# Fitting a helical minibinder to PxpA, one side chain at a time

How does a small protein cover a greasy patch that has charges around its edge? That is the problem posed by this site on PxpA, a 5-oxoprolinase subunit from Planctomycetota. Valine, leucine and aromatic side chains lie close to glutamates, an arginine and histidines. A binder has to fit the nonpolar surface while making up for any water it strips from the polar groups.

The target sequence, which may be a single domain of the protein: MTDDLHTIDLNCDLGEGGEYDAVIMPLVSSANIACGEHAGNLKSIQETVSRARHHATAIGGHPGHSDPDHFGRRPHPISPEAAAELVVHQIARIAAVAGDDLHHVKLHGALYHQVGTNEALAIAVSRALAVEWPHLFIYAAAGSPLVSIATHEGLHVIPEAFADRRYHKSGELISRSEDNATIESTNEAAAQAYEIVQHNAITTSSGKQIPISAETLCVHGDGLVPFETIQAIHSLFAREGIRISRPIHH

The starting design, a 65-residue minibinder: MRLTKRERRERYQRRRYLRVMEFIEREIRESAEQGDEFSLRELLETRVKARAKEERRLERERRER

Predicted starting complex, target first:
Amino acid sequence: MTDDLHTIDLNCDLGEGGEYDAVIMPLVSSANIACGEHAGNLKSIQETVSRARHHATAIGGHPGHSDPDHFGRRPHPISPEAAAELVVHQIARIAAVAGDDLHHVKLHGALYHQVGTNEALAIAVSRALAVEWPHLFIYAAAGSPLVSIATHEGLHVIPEAFADRRYHKSGELISRSEDNATIESTNEAAAQAYEIVQHNAITTSSGKQIPISAETLCVHGDGLVPFETIQAIHSLFAREGIRISRPIHH
Amino acid sequence: MRLTKRERRERYQRRRYLRVMEFIEREIRESAEQGDEFSLRELLETRVKARAKEERRLERERRER
């Protein structure tokens, strides 16, 4: 084991209609590609997969609720069976395009939170993914029930933290409805990214530091200046000896 | 002089656009220098689309005045 260089994945949601996907893709080590329900369509999946392949960016499915008017961010009651079907259907769609290059799954929006915290949903989705794609990584919120449940069901779990979102002392993200939910300073977002990787910790909005164990960092491309925040993270990590690289199987 | 919340947002959006365009222009030059025709084509298309979106935003701002 070498400790000369920390390694962390940097991920971003892409193929969601953003105008800067072509600029963002080479700056991240993995991409969560919208699968056509909350955003995107077959054409955007094909284009986004092609772009990821060109830059050797890891290709992930980003399934969400079929609610494009709310961008998949509105919670919908859903049975465990329906949740598994919703995820499998969408992953199958991107798998048809990406083939063996499909690397991971990260759920979107309300579905991410619902499956991350509801035990029955987590079990059903994890079992369905384990049957269909046992080798895919699943990204799940660090500290959520999904991390342990998906691991128990035999999936390869990558715990996730967010570089550009503020945390409550409970370990949960500050709601997007609150004024301070998003870190708008690029240097502050880079500093949070560094704290997570180097110290396994986050300084919460109250000033309290809490532990976190993450193997991937998310930066959102739709609400801030994605290039400047990502560039600040790259610059800081290069100075500090942290390598940005996709999750790999050992 | 005191700017409204809308005027502050508009100034912020304009500054953000200009910074993004500086970055895109740099990446275009680097991609051309490296012979990366795939990236160059995509960056040129991104530049066209970003300019068009900004022009539409500025037109809306003028109409709302």

Every structure and outcome here is computed by a prediction model, with nothing measured in a lab.

The binder meets the target with two helices and the loop between them. Its first helix lies against target residues including Val23, Leu224 and Phe227, its loop reaches His54, and its second helix runs past Arg51, Tyr20 and Glu19. Each round makes one substitution in the working design, meaning the best variant so far, and is judged against it.

## 1. What does Phe38Tyr do?

Predicted binding stays about the same. Phe38, on the binder's second helix, rests against the target's Arg51 and His54. Tyrosine keeps those contacts and adds a hydrogen bond to the backbone of Arg51. The new bond may only repay the cost of taking the hydroxyl out of water. The working design keeps phenylalanine.

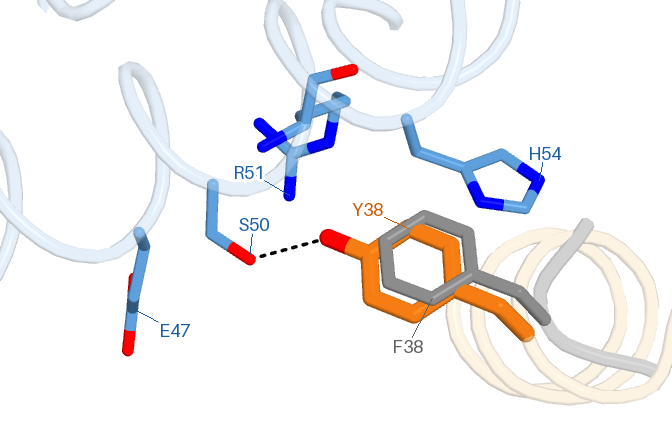
Phe38Tyr, with the old side chain in gray, the new one in orange, and target residues Glu47, Ser50, Arg51 and His54 in blue. In every panel, a dashed line is a polar contact in that particular model; a bond that most other predictions lack is treated as absent in the text.

## 2. How does Glu42Ile fare?

This variant is predicted to bind more weakly. Glu42, on the binder's second helix, forms a salt bridge with the target's Arg51. Isoleucine has no charge to offer the arginine, which probably accounts for the loss, although the model cannot place this variant reliably enough to show its contacts. Glu42 stays.

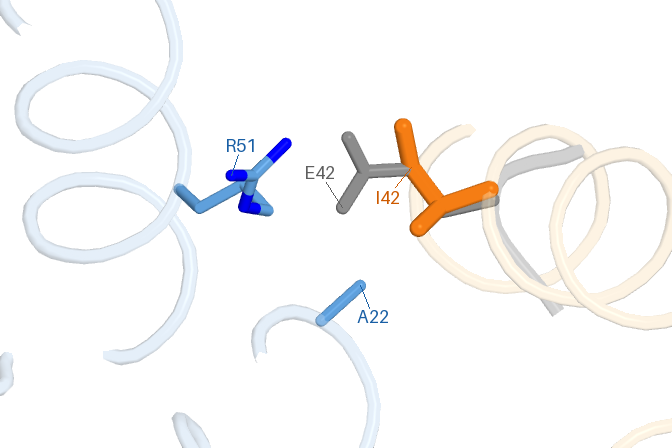
Glu42Ile beside the target's Ala22 and Arg51.

## 3. What happens with Phe23Asn?

The substitution is expected to hurt. From the binder's first helix, Phe23 reaches a largely nonpolar patch made of the target's Val23, Leu27, Phe227 and Gln231. With asparagine, no dependable bound arrangement emerges. A small polar amide is presumably a poor cover for that greasy surface, and it is not adopted.

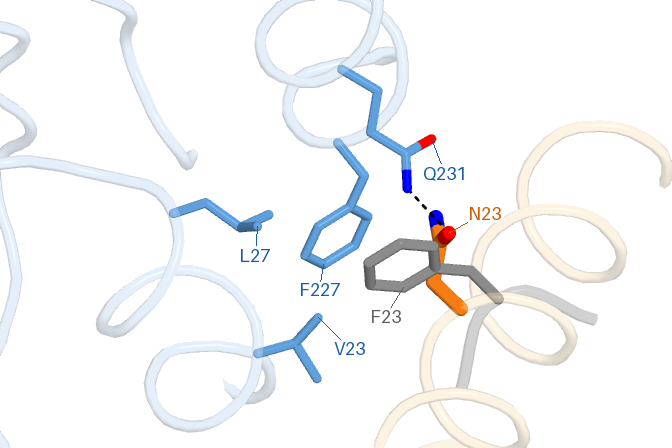
Phe23Asn among target residues Val23, Leu27, Phe227 and Gln231.

## 4. What is the effect of Lys53Tyr?

Weaker binding is predicted, so the lysine remains. Lys53, on the binder's second helix, lies along the target's Glu19 and pairs with its negative charge. The tyrosine variant's placement is uncertain, but a neutral ring cannot make that salt bridge, which suggests that positive charge is useful here.

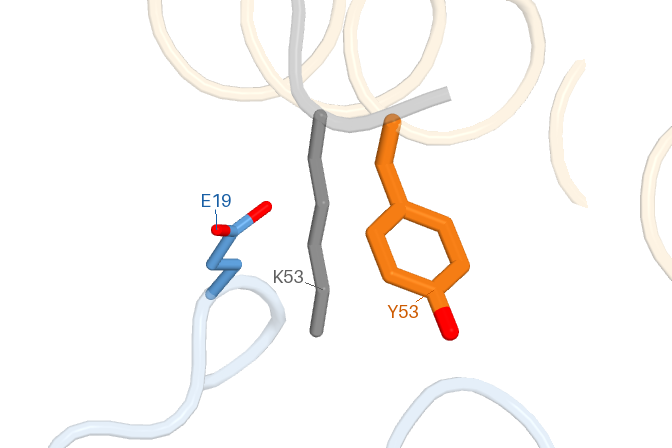
Lys53Tyr next to the target's Glu19.

## 5. Where does Phe38Thr leave the design?

It is predicted to bind more weakly, and the substitution is set aside. The binder's Phe38 lays a broad ring against the target's Arg51 and His54, whereas the threonine variant has no trustworthy modelled position. Since tyrosine is tolerated, a likely explanation is that short, branched threonine lacks the reach and flat face of an aromatic side chain.

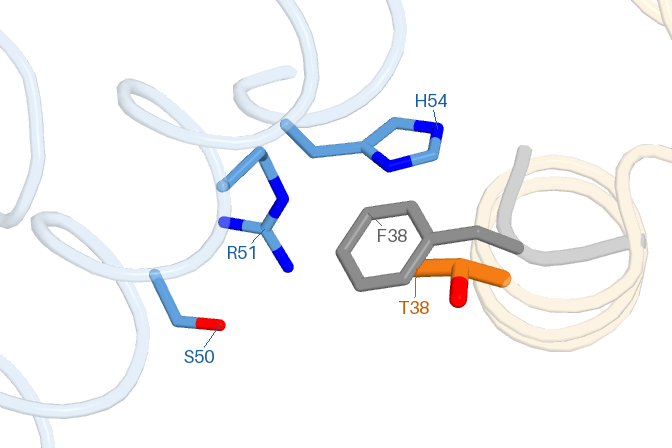
Phe38Thr with target residues Ser50, Arg51 and His54.

## 6. Does Tyr12Phe make a difference?

The prediction is essentially unchanged. Tyr12, on the binder's first helix, only grazes the target's Val225, and phenylalanine makes no consistent contact with the target. Elsewhere, the binder's Ile24 picks up a contact with the target's Val23. The hydroxyl seems to matter little at this edge of the interface, and the working design stays as it is.

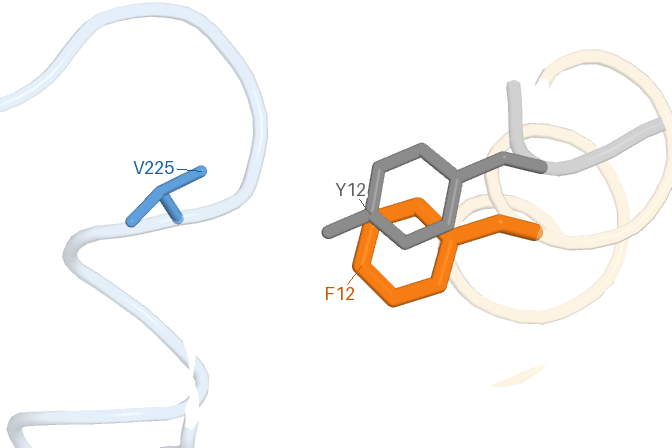
Tyr12Phe near the target's Val225.

## 7. What comes of Glu42Trp?

Tryptophan is expected to hurt and is not kept. It removes the salt bridge between the binder's Glu42 and the target's Arg51, and the resulting complex is too uncertain to read. Both isoleucine and a much larger aromatic residue fall short of glutamate, pointing to charge as the likely requirement.

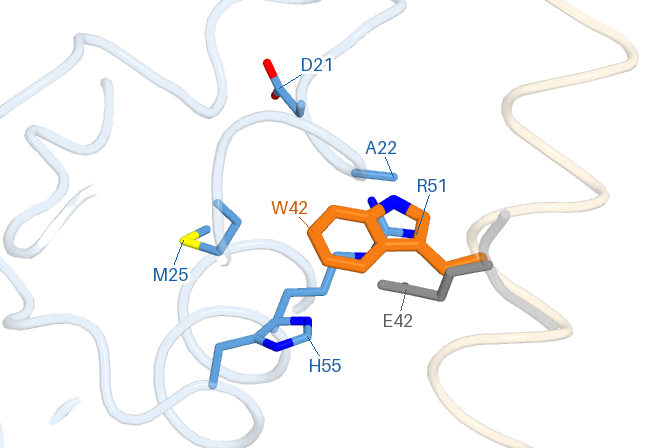
Glu42Trp with the target's Asp21, Ala22, Met25, Arg51 and His55.

## 8. How does Lys53Arg compare?

It is predicted to bind about as well as the working design. Arginine still lies against the target's Glu19, though without lysine's salt bridge, and the binder's Tyr12 gains a contact with the target's Leu224. That particular bridge therefore looks dispensable. A long, positive side chain near Glu19 may be enough, which would also fit the tyrosine result. Lys53 is retained.

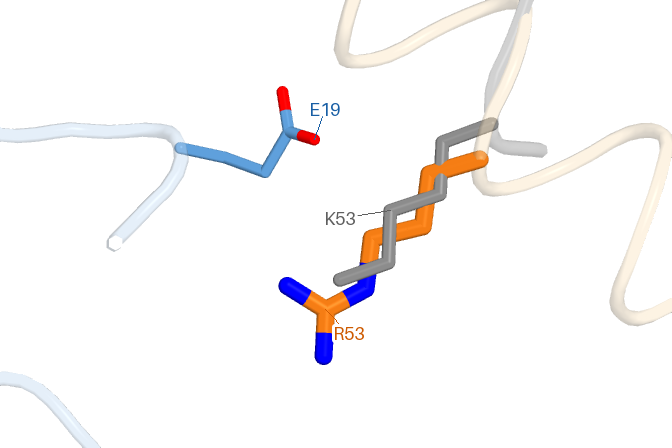
Lys53Arg alongside the target's Glu19.

## 9. What does Arg19Asn change?

The variant is predicted to bind more tightly and becomes the working design. Arg19, on the binder's first helix, forms a salt bridge with the target's Glu228. The shorter asparagine instead hydrogen bonds to both Glu228 and Gln231.

Nearby contacts shift too: the binder's Ile24 now meets the target's Val23, while the binder's Phe23 loses touch with Gln231. An amide can both donate and accept hydrogen bonds, and asparagine has less flexibility to lose on binding than arginine, so it may fit this polar spot better.

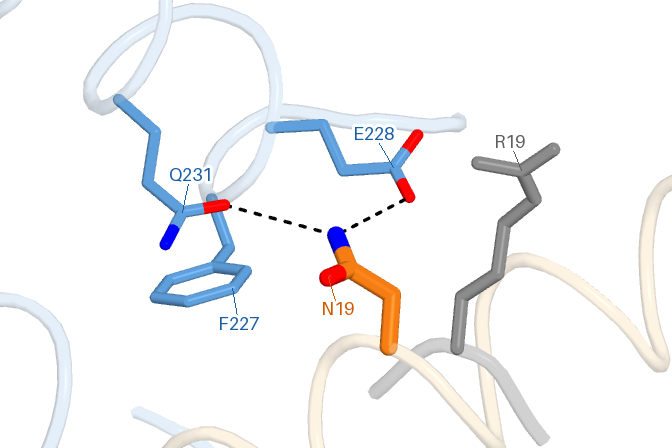
Arg19Asn with target residues Phe227, Glu228 and Gln231.

## 10. What follows from Ile24Trp?

Binding is predicted to be far weaker. In the working design, Ile24 on the binder's first helix sits against the target's Val23. With tryptophan, the model finds no convincing way to seat the binder. The bulky double ring may simply not fit, though no clash can be confirmed. Isoleucine stays.

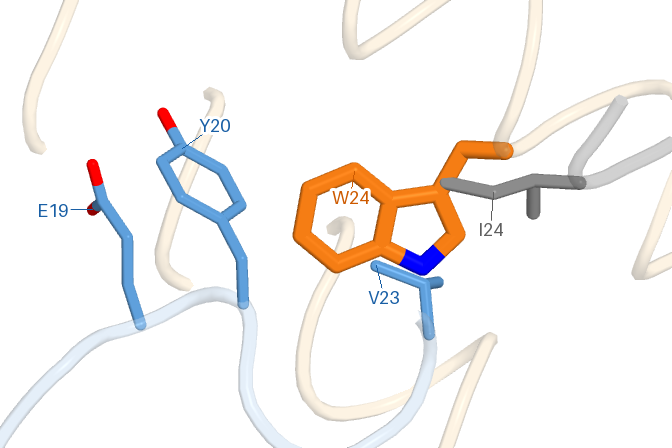
Ile24Trp near the target's Glu19, Tyr20 and Val23.

## 11. How does the design respond to Phe23Leu?

This substitution is expected to hurt, and it is dropped. The binder's Phe23 contacts the target's Val23, Leu27 and Phe227, while leucine reaches only Val23 and Phe227. Taken with the asparagine result, this suggests that being nonpolar is not sufficient and that the size or flat shape of a ring matters.

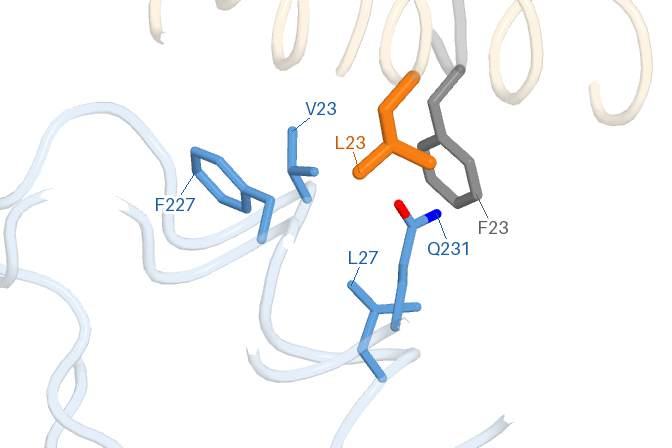
Phe23Leu with the target's Val23, Leu27, Phe227 and Gln231.

## 12. What does Asp36Thr do?

The variant is predicted to bind much more weakly. Asp36, in the binder's loop, hydrogen bonds to the target's His54, and replacing it leaves the binder's position in doubt. Threonine can form hydrogen bonds too, but its neutral hydroxyl may not reproduce those of a carboxylate. Aspartate might also help shape the loop. It remains in the working design.

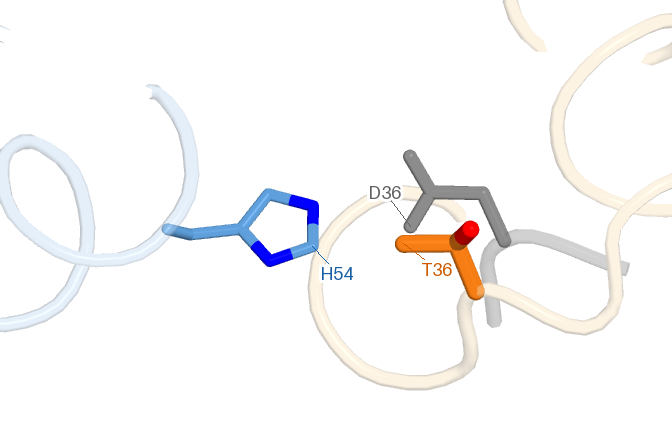
Asp36Thr beside the target's His54.

## 13. What is the result of Ala50Leu?

Leucine is expected to hurt, so alanine is kept. Both residues contact the target's Tyr20 from the binder's second helix, and the contacts alone do not explain the difference. One possibility is that alanine's small methyl group lets the helix sit more comfortably against the ring.

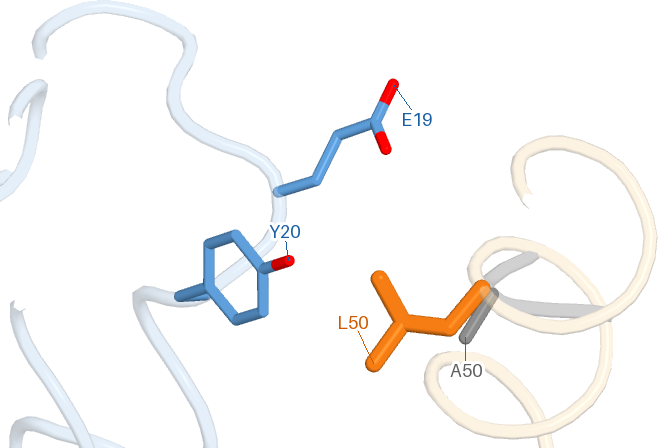
Ala50Leu with target residues Glu19 and Tyr20.

## 14. How does Phe23Tyr turn out?

This variant is predicted to bind far more tightly, and Tyr23 joins Asn19 in the working design. Tyrosine keeps phenylalanine's contacts with the target's Val23 and Phe227, loses the one with Leu27, and shows no new hydrogen bond to the target.

Those contacts do not account for so large a gain. Leucine touches the same residues with the opposite outcome, so losing Leu27 cannot by itself decide the matter. The series suggests that this position suits an aromatic ring, with the hydroxyl perhaps improving its seating or its exposure to water.

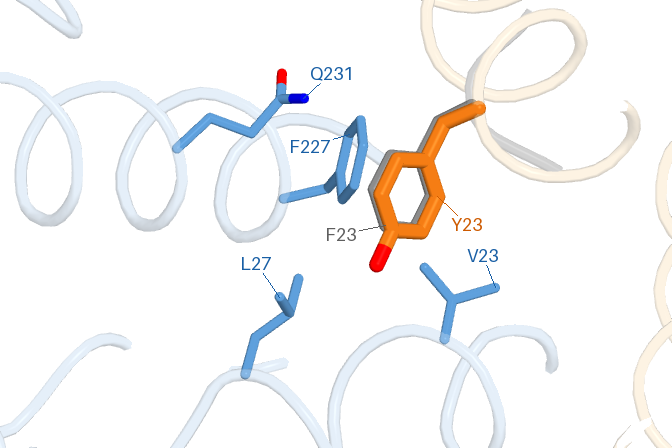
Phe23Tyr among the target's Val23, Leu27, Phe227 and Gln231.

## 15. What happens with Phe38Glu?

It is expected to hurt badly and is not carried forward. Where the binder's Phe38 touches the target's Arg51 and His54, glutamate keeps only His54, to which it also hydrogen bonds. The binder's Glu42 loses a contact with the target's Ala22 as well. An acid might look like a natural partner for Arg51, but no salt bridge forms from this position. As with threonine, the missing ring is the probable cost.

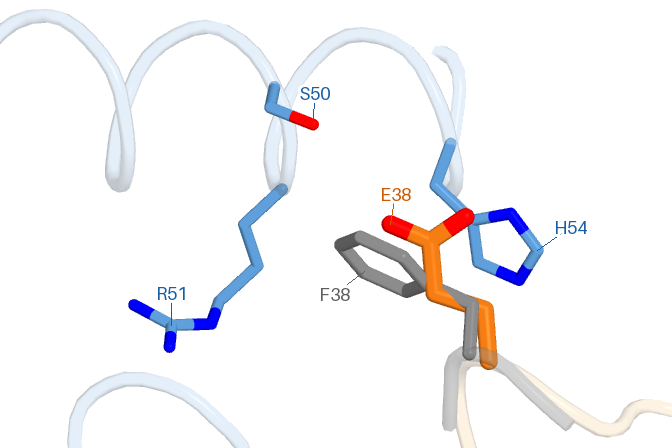
Phe38Glu next to target residues Ser50, Arg51 and His54.

## 16. What effect does Tyr12Glu have?

Tighter binding is predicted, and Glu12 enters the working design. Before the substitution, the binder's Tyr12 only brushes the target's Glu184 and Glu228. The new glutamate sits close to Glu228, where like charges should repel, so the contacts offer no explanation. An indirect effect is possible: glutamate could steady the binder's first helix by pairing with its own Arg15 or Arg16, about a turn away.

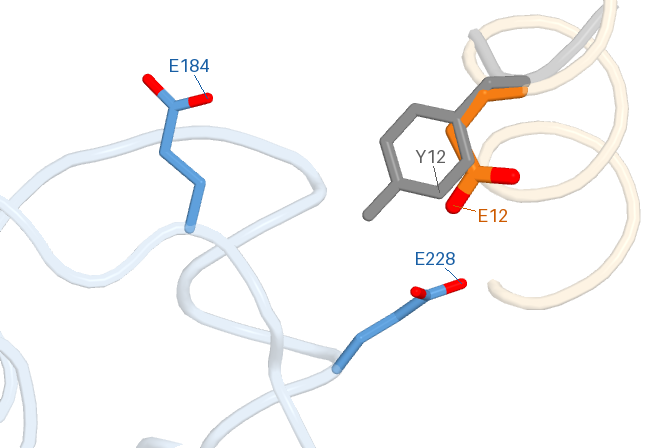
Tyr12Glu with the target's Glu184 and Glu228.

## 17. How does Arg16Leu fare?

Predicted binding holds roughly level, and arginine stays. Arg16, on the binder's first helix, lies against the target's Leu224, Val225 and Glu228 and forms a salt bridge with Glu228. Leucine still touches Leu224 and Glu228 but gives up Val225 and the bridge. Much of arginine's contribution here may come from its hydrocarbon stem, which leucine can imitate.

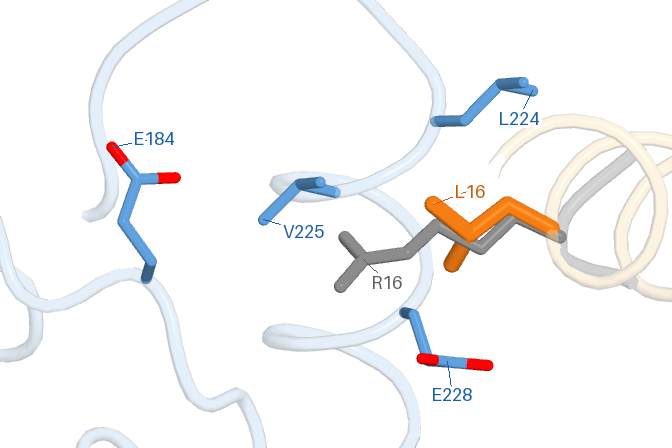
Arg16Leu near target residues Glu184, Leu224, Val225 and Glu228.

## What this target wants from a binder

The best design of the series carries Tyr12Glu + Arg19Asn + Phe23Tyr. It is predicted to bind far more tightly than the starting design, and its interface is modelled with confidence.

Its sequence: MRLTKRERREREQRRRYLNVMEYIEREIRESAEQGDEFSLRELLETRVKARAKEERRLERERRER

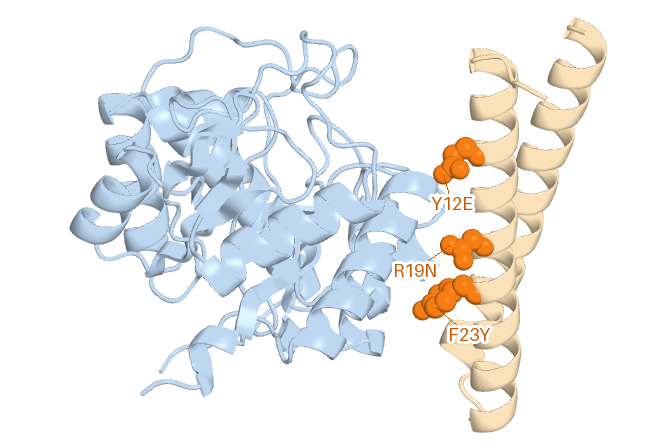
The whole final complex, with the target in pale blue, the binder in pale orange, and the side chains of Tyr12Glu + Arg19Asn + Phe23Tyr as orange spheres.

On the binder's first helix, the predictions favor an aromatic residue at position 23, with tyrosine well ahead of phenylalanine, and both leucine and asparagine behind it. In the final complex, that ring covers the target's Val23, Leu27 and Phe227. The binder's Val20 and Ile24 extend the nonpolar surface, although Val20 is never varied. At position 19, a short amide that hydrogen bonds to the target's Glu228 and Gln231 is preferred to arginine.

Around the target's Arg51 and His54, the predictions favor a binder with aspartate at 36, an aromatic ring at 38 and glutamate at 42. Further along the second helix, they favor a small residue at 50 against the target's Tyr20, and lysine or arginine at 53 beside its Glu19. Binder position 16 accepts arginine or leucine, and position 12 does best with glutamate, for reasons that remain unclear.

The changes to avoid, by these predictions, are adding bulk at binder positions 24 or 50, removing the rings at 23 or 38, and putting neutral residues at 36, 42 or 53. Polar contacts need judging one position at a time, since an added hydrogen bond does not always improve predicted binding, and some salt bridges can be given up at no apparent cost.